# Side-chain changes in a nanobody against a bacterial stabilization protein

An aspartate stands out among the leucines on a helical face of the target, a bacterial stabilization protein. The binder modelled against this face is a 117-residue nanobody.

Target sequence: MKLRYTLPALADLDSILTYVAEASPRGAARVQQRIQHVIDLLLTHPEIGLRTDDPDIRRLTTTPYPFLVFYEIGNEEIIIHAIRHGARDPGGMPGSHGSI

Starting nanobody: QVQLVESGGGLVQAGGSLRLSCAASGITFSKYFMAWYRQDPGKQRALVARILRVGAAFYDDSVKGRFTISRDNAKNTVHLQMNSLKPEDTAVYYCNALNTKRKEEYWGQGTQVTVSS

Computed backbone of the complex, before any changes:
């Protein structure tokens, strides 16, 4: 089982980490470690995310952080499609902070 | 003019190490994701490692634990430390710079790495 990020997902992660790093470089490192840990769990537990309205896409929370990871279980791979802020702006859901 | 110039390739015995370097000019380096790709003889170009602006690094499973990507934004360079090299690592290695907001992607000319038995 392999892990793959789409280009939009890389952009989302970059935006999140860059934003956090402007206020706290150590905070950005902690967020990165948690997001990566949660995503790595998908390699052994691919079904832990909740289903979305798209039958191919699941979402997983990065507790204690409010980020949602949107992913697909493909043929022998996990595909990360998006990483969005879950509840920061209800009018902007399911948009990510990278879109702002 | 954007340029990515790779160096540090060469011939090495299996089990050996090499350090690839890529010097970037003509871009605001700190705004780009940097990556190393490789092209095996007769195959498509494949991602080896990627590093984001704040240092988050990602690796292909075949190199995880053996290769380390790093960047120095002050010097506009990205590096690939390759340890425990295997004959299967023989390829042309390419530096890649990507800005997803501006949809800009640039490639170097490549550097040959050859690992002998």
């Amino acid at each position: 089982m392999k892990l793959r990020y789409t280009l939009p997902a890389l952009a989302d992660l970059d935006s999140i980490l860059t934003y956090v790093a402007e206020a706290s470089p150590r905070g950005a490192a902690r967020v990165q470690q948690r997001i990566q840990h949660v995503i790595d769990l998908l390699l052994t537990h691919p079904e832990i995310g909740l289903r979305t309205d798209d039958p191919d896409i699941r979402r997983l929370t990065t507790t204690p952080y409010p980020f949602l990871v949107f992913y697909e279980i493909g043929n022998e791979e996990i595909i990360i499609h998006a990483i969005r802020h879950g509840a920061r702006d209800p009018g902007g859901m399911p948009g990510s902070h990278g879109s702002i | 003019q954007v340029q990515l110039v790779e160096s540090g390739g060469g011939l090495v015995q299996a089990g050996g190490s090499l350090r690839l370097s890529c010097a970037a000019s003509g871009i605001t380096f700190s705004k780009y994701f940097m990556a190393w790709y490789r092209q095996d003889p007769g195959k498509q170009r494949a991602l080896v490692a990627r590093i984001l602006r704040v240092g988050a690094a990602f690796y292909d499973d075949s190199v995880k634990g053996r290769f380390t990507i790093s960047r120095d934004n002050a010097k506009n360079t990205v590096h690939l430390q390759m340890n425990s090299l295997k004959p299967e690592d023989t390829a042309v290695y390419y530096c890649n710079a990507l800005n997803t907001k501006r949809k800009e992607e640039y490639w170097g000319q490549g550097t040959q790495v050859t690992v002998s038995s």

All structures and outcomes below come from computed models and an assessment of their interfaces, not from measurement. Numbering runs sequentially along each chain, without an antibody scheme.

That aspartate, target Asp14, initially meets binder Phe33 in CDR1 and Leu52 and Arg53 in CDR2, while CDR3 lies against target Leu7 and Ala11. Each mutant is made from and compared with the parent, the best design up to that point.

## 1. F58Y and T100N

Binder Phe58 rests against target Tyr5, Leu13 and Gln36, and binder Thr100 against target Ala11. Changing both is predicted to weaken binding. The mutant cannot be placed reliably on the target. Added polarity may suit these largely nonpolar contacts poorly, but neither change can be singled out.

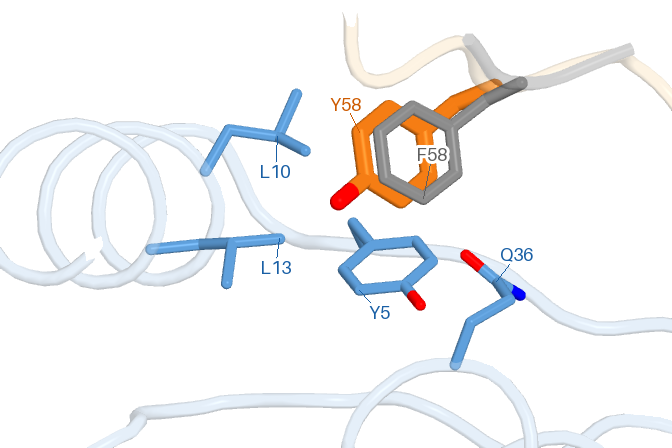
F58Y, with the old side chain in gray, the new one in orange, and target Tyr5, Leu10, Leu13 and Gln36 in blue. Only one of the repeated predictions is pictured each time, with dashes for its possible hydrogen bonds; the description keeps to bonds found in a majority of the models.

## 2. R50Y and L98E

In the parent, Arg50 touches target Leu10, and Leu98 touches target Leu7. The pair of changes gives a predicted loss, and no dependable binding mode emerges. A carboxylate beside a leucine is a plausible cost, although the new tyrosine may also contribute.

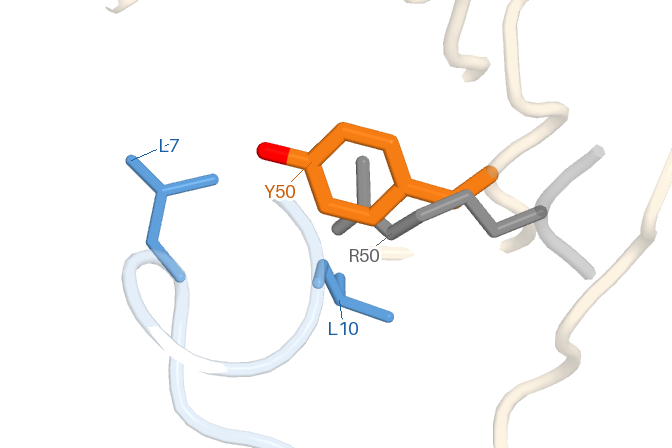
R50Y with target Leu7 and Leu10.

## 3. G55K

Binder Gly55, in CDR2, has no persistent contact with the target. With lysine here, predicted binding is reduced and the nanobody's position becomes uncertain. Contacts do not explain this; the loop may need a backbone conformation that glycine adopts more easily.

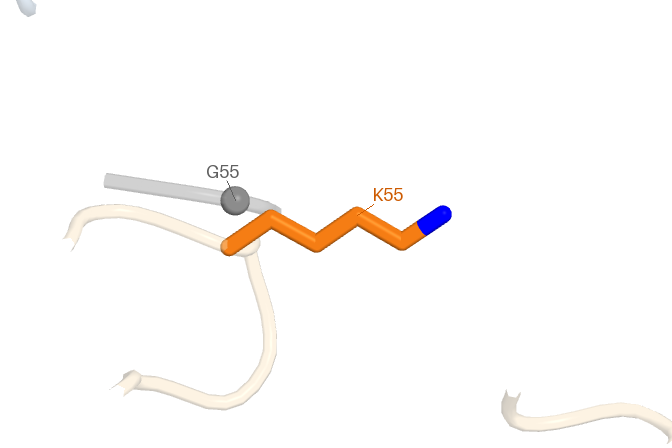
G55K, with no target residue near enough to draw.

## 4. F33N and A57Y

The ring of binder Phe33 covers target Leu10, Ala11 and Asp14, whereas binder Ala57 only grazes target Gln32 and Gln36. This mutant is expected to be a weaker binder. Its interface is unresolved. Asparagine probably covers the helix less well than an aromatic ring, though the bulk added at 57 could also matter.

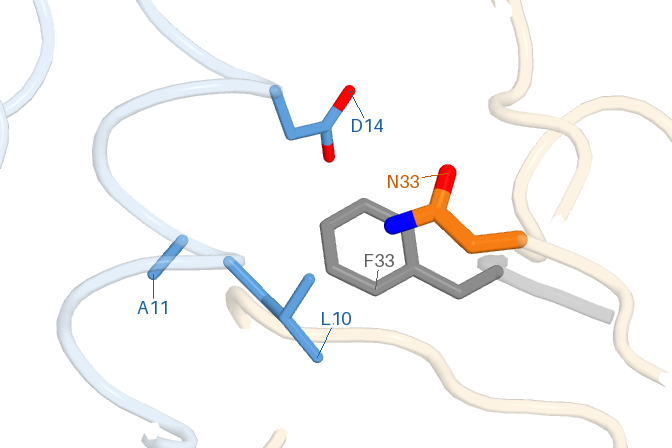
F33N with target Leu10, Ala11 and Asp14.

## 5. L52F and A57S

Binder Leu52 sits against target Leu13 and Asp14, and binder Ala57 lies at the edge of the interface. Together, the changes are predicted to be deleterious. The model yields no trustworthy complex, and this pair alone cannot separate the larger ring from the added hydroxyl.

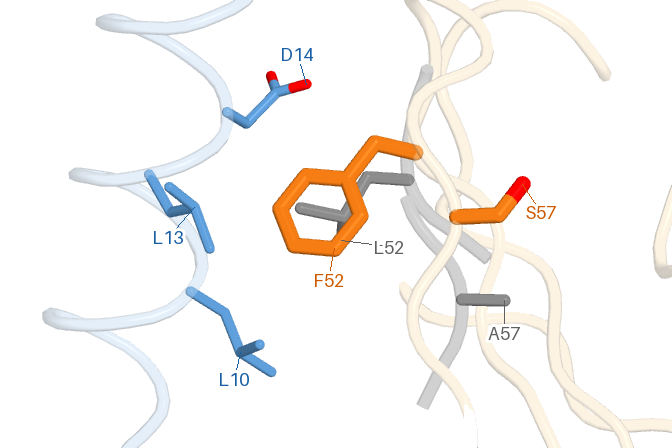
L52F and A57S with target Leu10, Leu13 and Asp14.

## 6. L52F

Phenylalanine now replaces binder Leu52, beside target Leu13 and Asp14, with Ala57 left intact. The result is a predicted loss, again without a well-defined complex. L52F is therefore unfavorable by itself, perhaps because a rigid ring does not fit the space that leucine occupies.

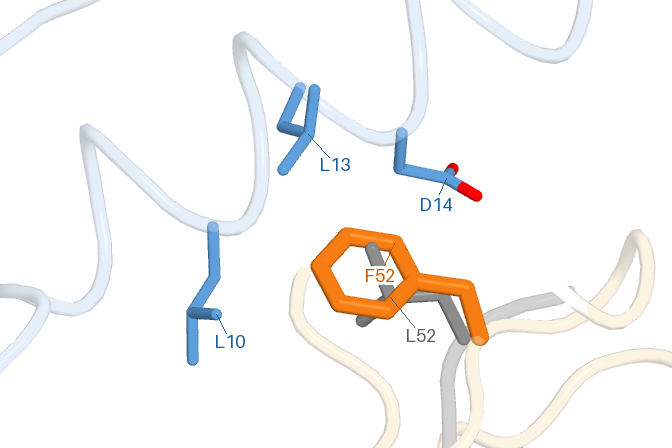
L52F with target Leu10, Leu13 and Asp14.

## 7. L52R

This change puts a positive charge where binder Leu52 meets target Leu13 and Asp14. It is predicted to weaken binding. No reliable arrangement is found, so there is no support for a new salt bridge. Like phenylalanine, arginine may be too large for this position.

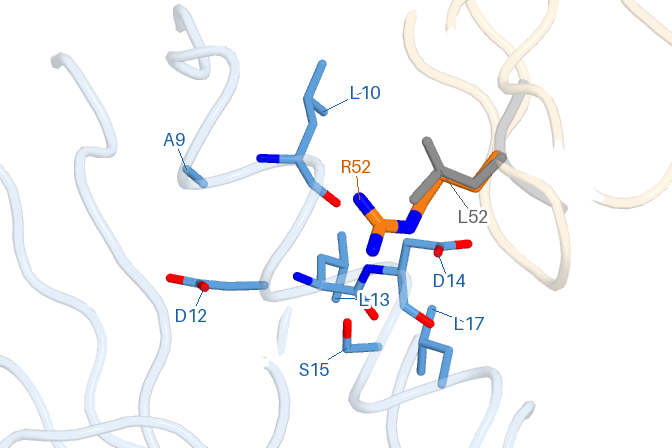
L52R, overlaid on the parent's pose, with nearby target residues including Leu10, Leu13, Asp14 and Leu17.

## 8. R50G and T100V

Binder Arg50, next to target Leu10, loses its side chain, and binder Thr100, next to target Ala11, trades a hydroxyl for a methyl. Predicted binding is reduced, so the starting design remains the parent. The new contacts cannot be assigned. Glycine may leave a gap or loosen the base of CDR2, but its effect is confounded with that of the valine.

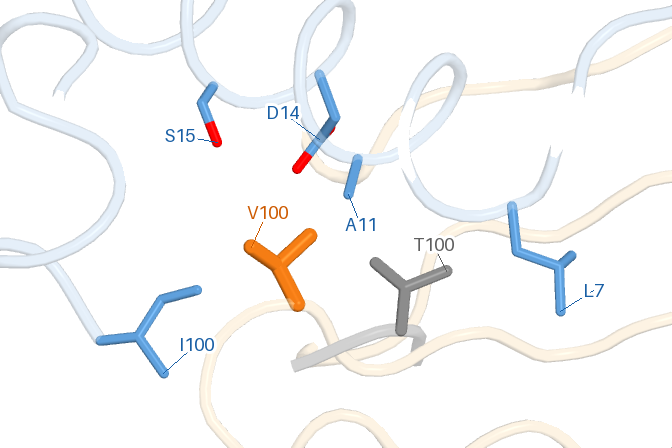
Binder change T100V with the target's Leu7, Ala11, Asp14, Ser15 and Ile100.

## 9. V54A and A56V

Binder Val54 contacts target Leu17 and Thr18, and binder Ala56 contacts target Gln32. Swapping the two side chains gives a predicted gain, and this mutant becomes the parent. The Ala54 backbone now forms a hydrogen bond to target Asp14, Val56 keeps the Gln32 contact, and binder Arg50 no longer touches target Leu10. A smaller residue at 54 may let the loop approach the carboxylate, although this mutant does not isolate either change.

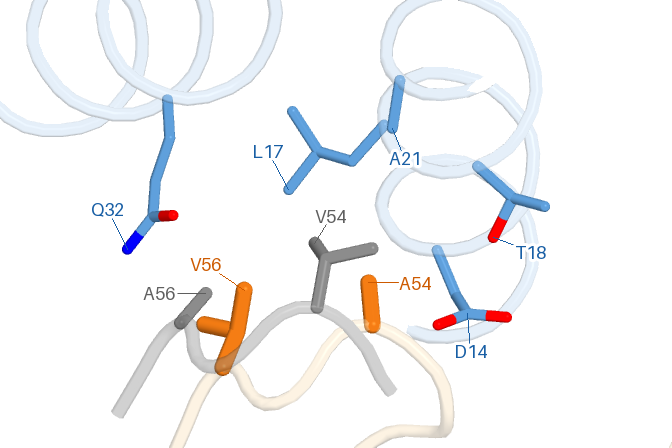
V54A and A56V with target Asp14, Leu17, Thr18, Ala21 and Gln32.

## 10. K31D and A57E

Neither Lys31 nor Ala57 of the new parent is in regular contact with the target. Making both acidic is predicted to strengthen binding, and both changes are carried forward. Asp31 and Glu57 also lack steady partners, so direct contacts do not account for the gain. An effect on overall charge or loop conformation is possible.

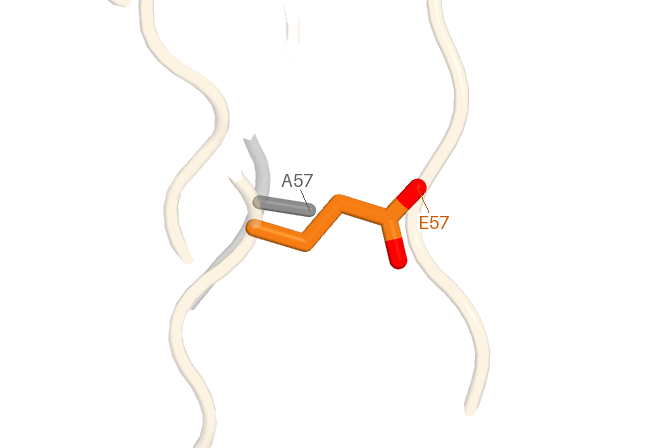
A57E, with no target residue within drawing range.

## 11. L52V and F58W

In this parent, Leu52 lies against target Leu10 and Asp14, and Phe58 against target Tyr5 and Leu10. Shrinking the first and enlarging the second produces a large predicted loss. Val52 retains only Asp14, and Trp58 makes no lasting contact. Both positions thus give up Leu10, perhaps because valine is too short and the indole too broad to settle there.

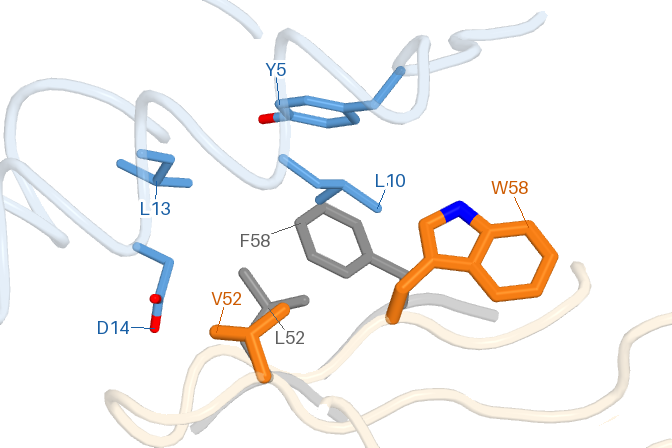
L52V and F58W with target Tyr5, Leu10, Leu13 and Asp14.

## 12. R53N and F58W

Binder Arg53 lies against target Asp14, holding it through a salt bridge and a backbone hydrogen bond, while binder Phe58 contacts target Tyr5 and Leu10. The double mutant is expected to be a much weaker binder, and its placement is uncertain. Neutral asparagine cannot replace the salt bridge, but F58W also appears in the preceding large loss, so the cost cannot be assigned to R53N alone.

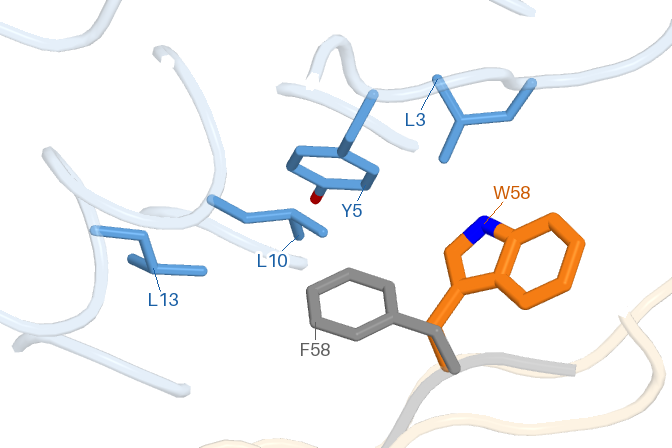
F58W with target Leu3, Tyr5, Leu10 and Leu13.

## 13. F33W

Binder Phe33 touches target Leu10 and Asp14 in the current parent. With tryptophan in its place, predicted binding is improved, and the change is kept. Trp33 covers target Leu10, Ala11 and Asp14 and forms a hydrogen bond to Asp14, while binder Arg53 gains contact with target Thr18. The indole probably suits this mixed patch because it combines a broad nonpolar face with an NH donor.

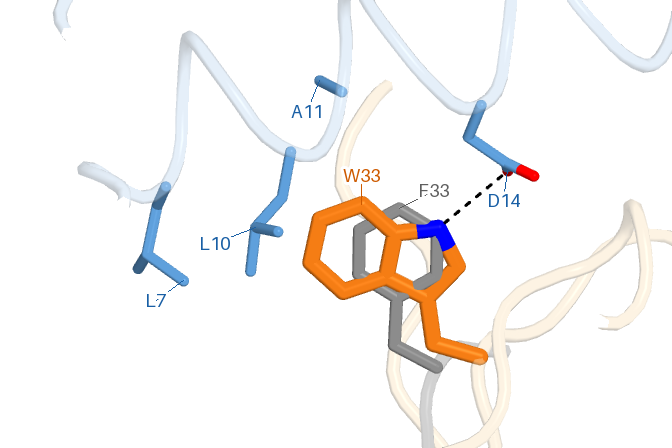
F33W with target Leu7, Leu10, Ala11 and Asp14.

## 14. W33Y and F58I

These changes replace binder Trp33, which spans target Leu10, Ala11 and Asp14, and binder Phe58, which meets target Tyr5 and Leu10. They are predicted to be strongly deleterious. Tyr33 lacks the Ala11 contact and the hydrogen bond to Asp14, and Ile58 reaches only Tyr5.

Elsewhere, binder Arg50, Leu52 and Val56 pick up target Leu10, Leu13 and Leu17, respectively, while binder Arg53 leaves Thr18 and Ala54 leaves Leu17. The new packing apparently does not make up for what is lost.

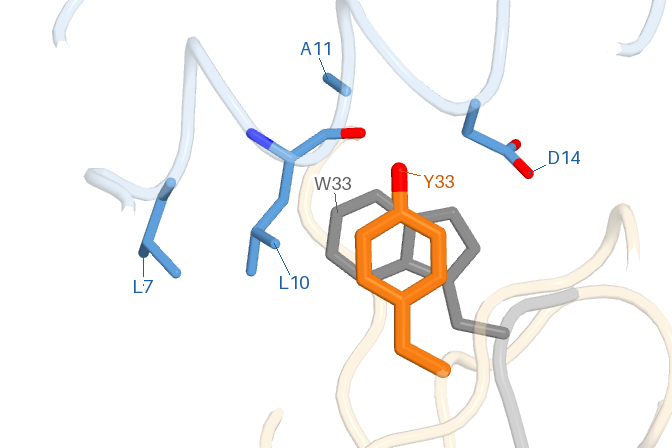
W33Y with target Leu7, Leu10, Ala11 and Asp14.

## 15. L52Y and F58L

The parent's Leu52 now contacts only target Asp14, and its Phe58 contacts target Tyr5 and Leu10. Predicted binding is greatly reduced by the two changes. The nanobody shifts, bringing Tyr52 against target Leu13, Leu17 and Gln32, Leu58 against Gln36, and Val56 against Ala28 and Ala29.

Binder Trp33 loses target Ala11, and binder Arg53 loses both Thr18 and its backbone hydrogen bond to Asp14. Bulk at 52 may displace the loop, consistent with L52F and L52R, though removing the ring at 58 could contribute.

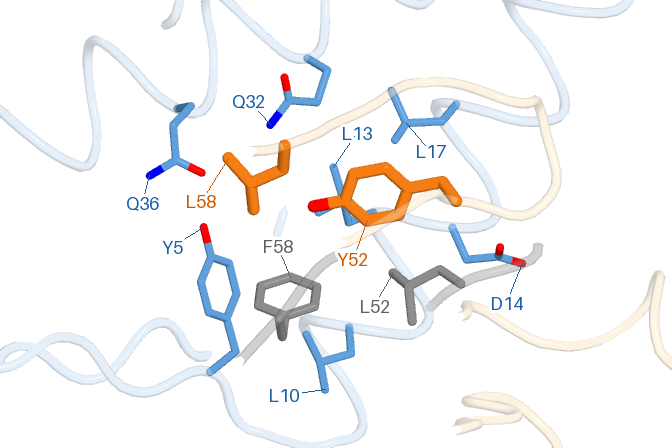
L52Y and F58L with target Tyr5, Leu10, Leu13, Asp14, Leu17, Gln32 and Gln36.

## 16. A54V

Binder Ala54 touches target Leu17 and makes a backbone hydrogen bond to target Asp14. Restoring valine, with Val56 retained, is predicted to weaken binding. Val54 contacts Leu17 and Thr18, but the hydrogen bond disappears. This mirrors mutant 9 and suggests that backbone access to Asp14 is worth more than the extra side-chain packing.

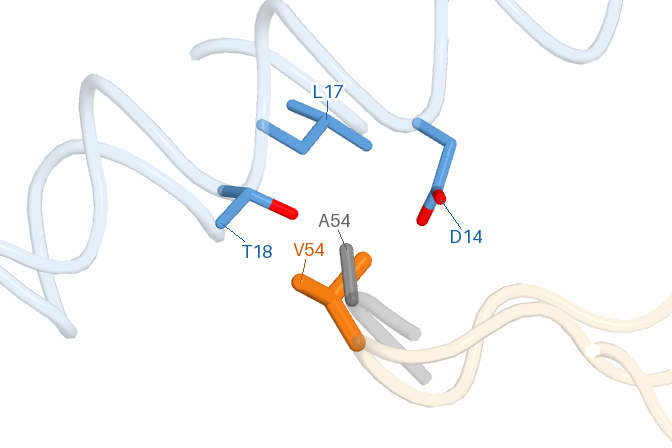
A54V with target Asp14, Leu17 and Thr18.

## 17. F58Y

A hydroxyl is added to binder Phe58, whose ring lies against target Tyr5 and Leu10. The outcome is a predicted loss, and the parent is retained. Tyr58 keeps no stable contact with the target. The hydroxyl may be hard to accommodate there, in keeping with the losses in mutants that carry other shapes at 58.

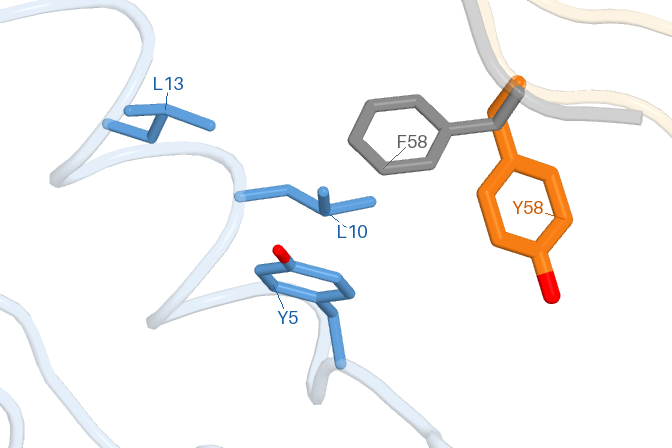
F58Y with target Tyr5, Leu10 and Leu13.

## The best design and what the target favors

The best design is mutant 13, which carries K31D, F33W, V54A, A56V and A57E. It shows a large predicted gain over the start, with moderate confidence in its modelled interface.

Final nanobody: QVQLVESGGGLVQAGGSLRLSCAASGITFSDYWMAWYRQDPGKQRALVARILRAGVEFYDDSVKGRFTISRDNAKNTVHLQMNSLKPEDTAVYYCNALNTKRKEEYWGQGTQVTVSS

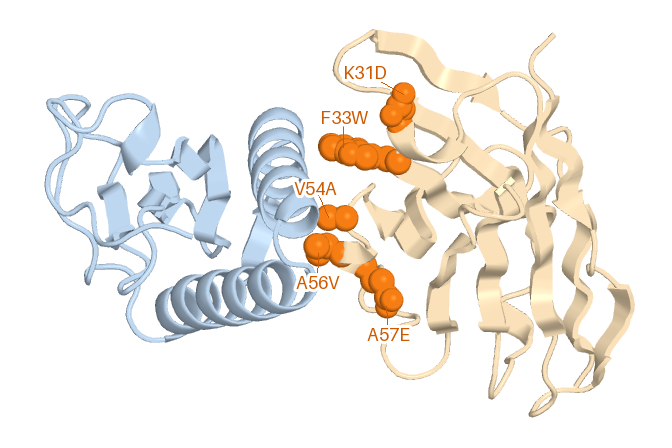
The whole final complex, with the target in pale blue, the binder in pale orange, and side chains that differ from the start as orange spheres.

The predictions favor a binder that surrounds target Asp14 with polar partners while covering the nonpolar surface beside it. Tryptophan at binder position 33 does both. Arginine at 53 supplies a salt bridge and a backbone hydrogen bond, and a small alanine at 54 appears to let its own backbone join in. Around this core, the models favor a medium-sized leucine at 52, phenylalanine at 58 against target Tyr5 and Leu10, and glycine over lysine at 55. Valine at 56, against target Gln32, and the acidic residues at 31 and 57 are supported only as parts of paired changes.

The predictions disfavor larger or positively charged side chains at 52, valine at 54 and tyrosine at 58. Tryptophan or aliphatic residues at 58, and replacement of Trp33 or Arg53, also accompany large predicted losses, though only in double mutants. In these models, extra packing elsewhere does not compensate for giving up hydrogen bonds to target Asp14.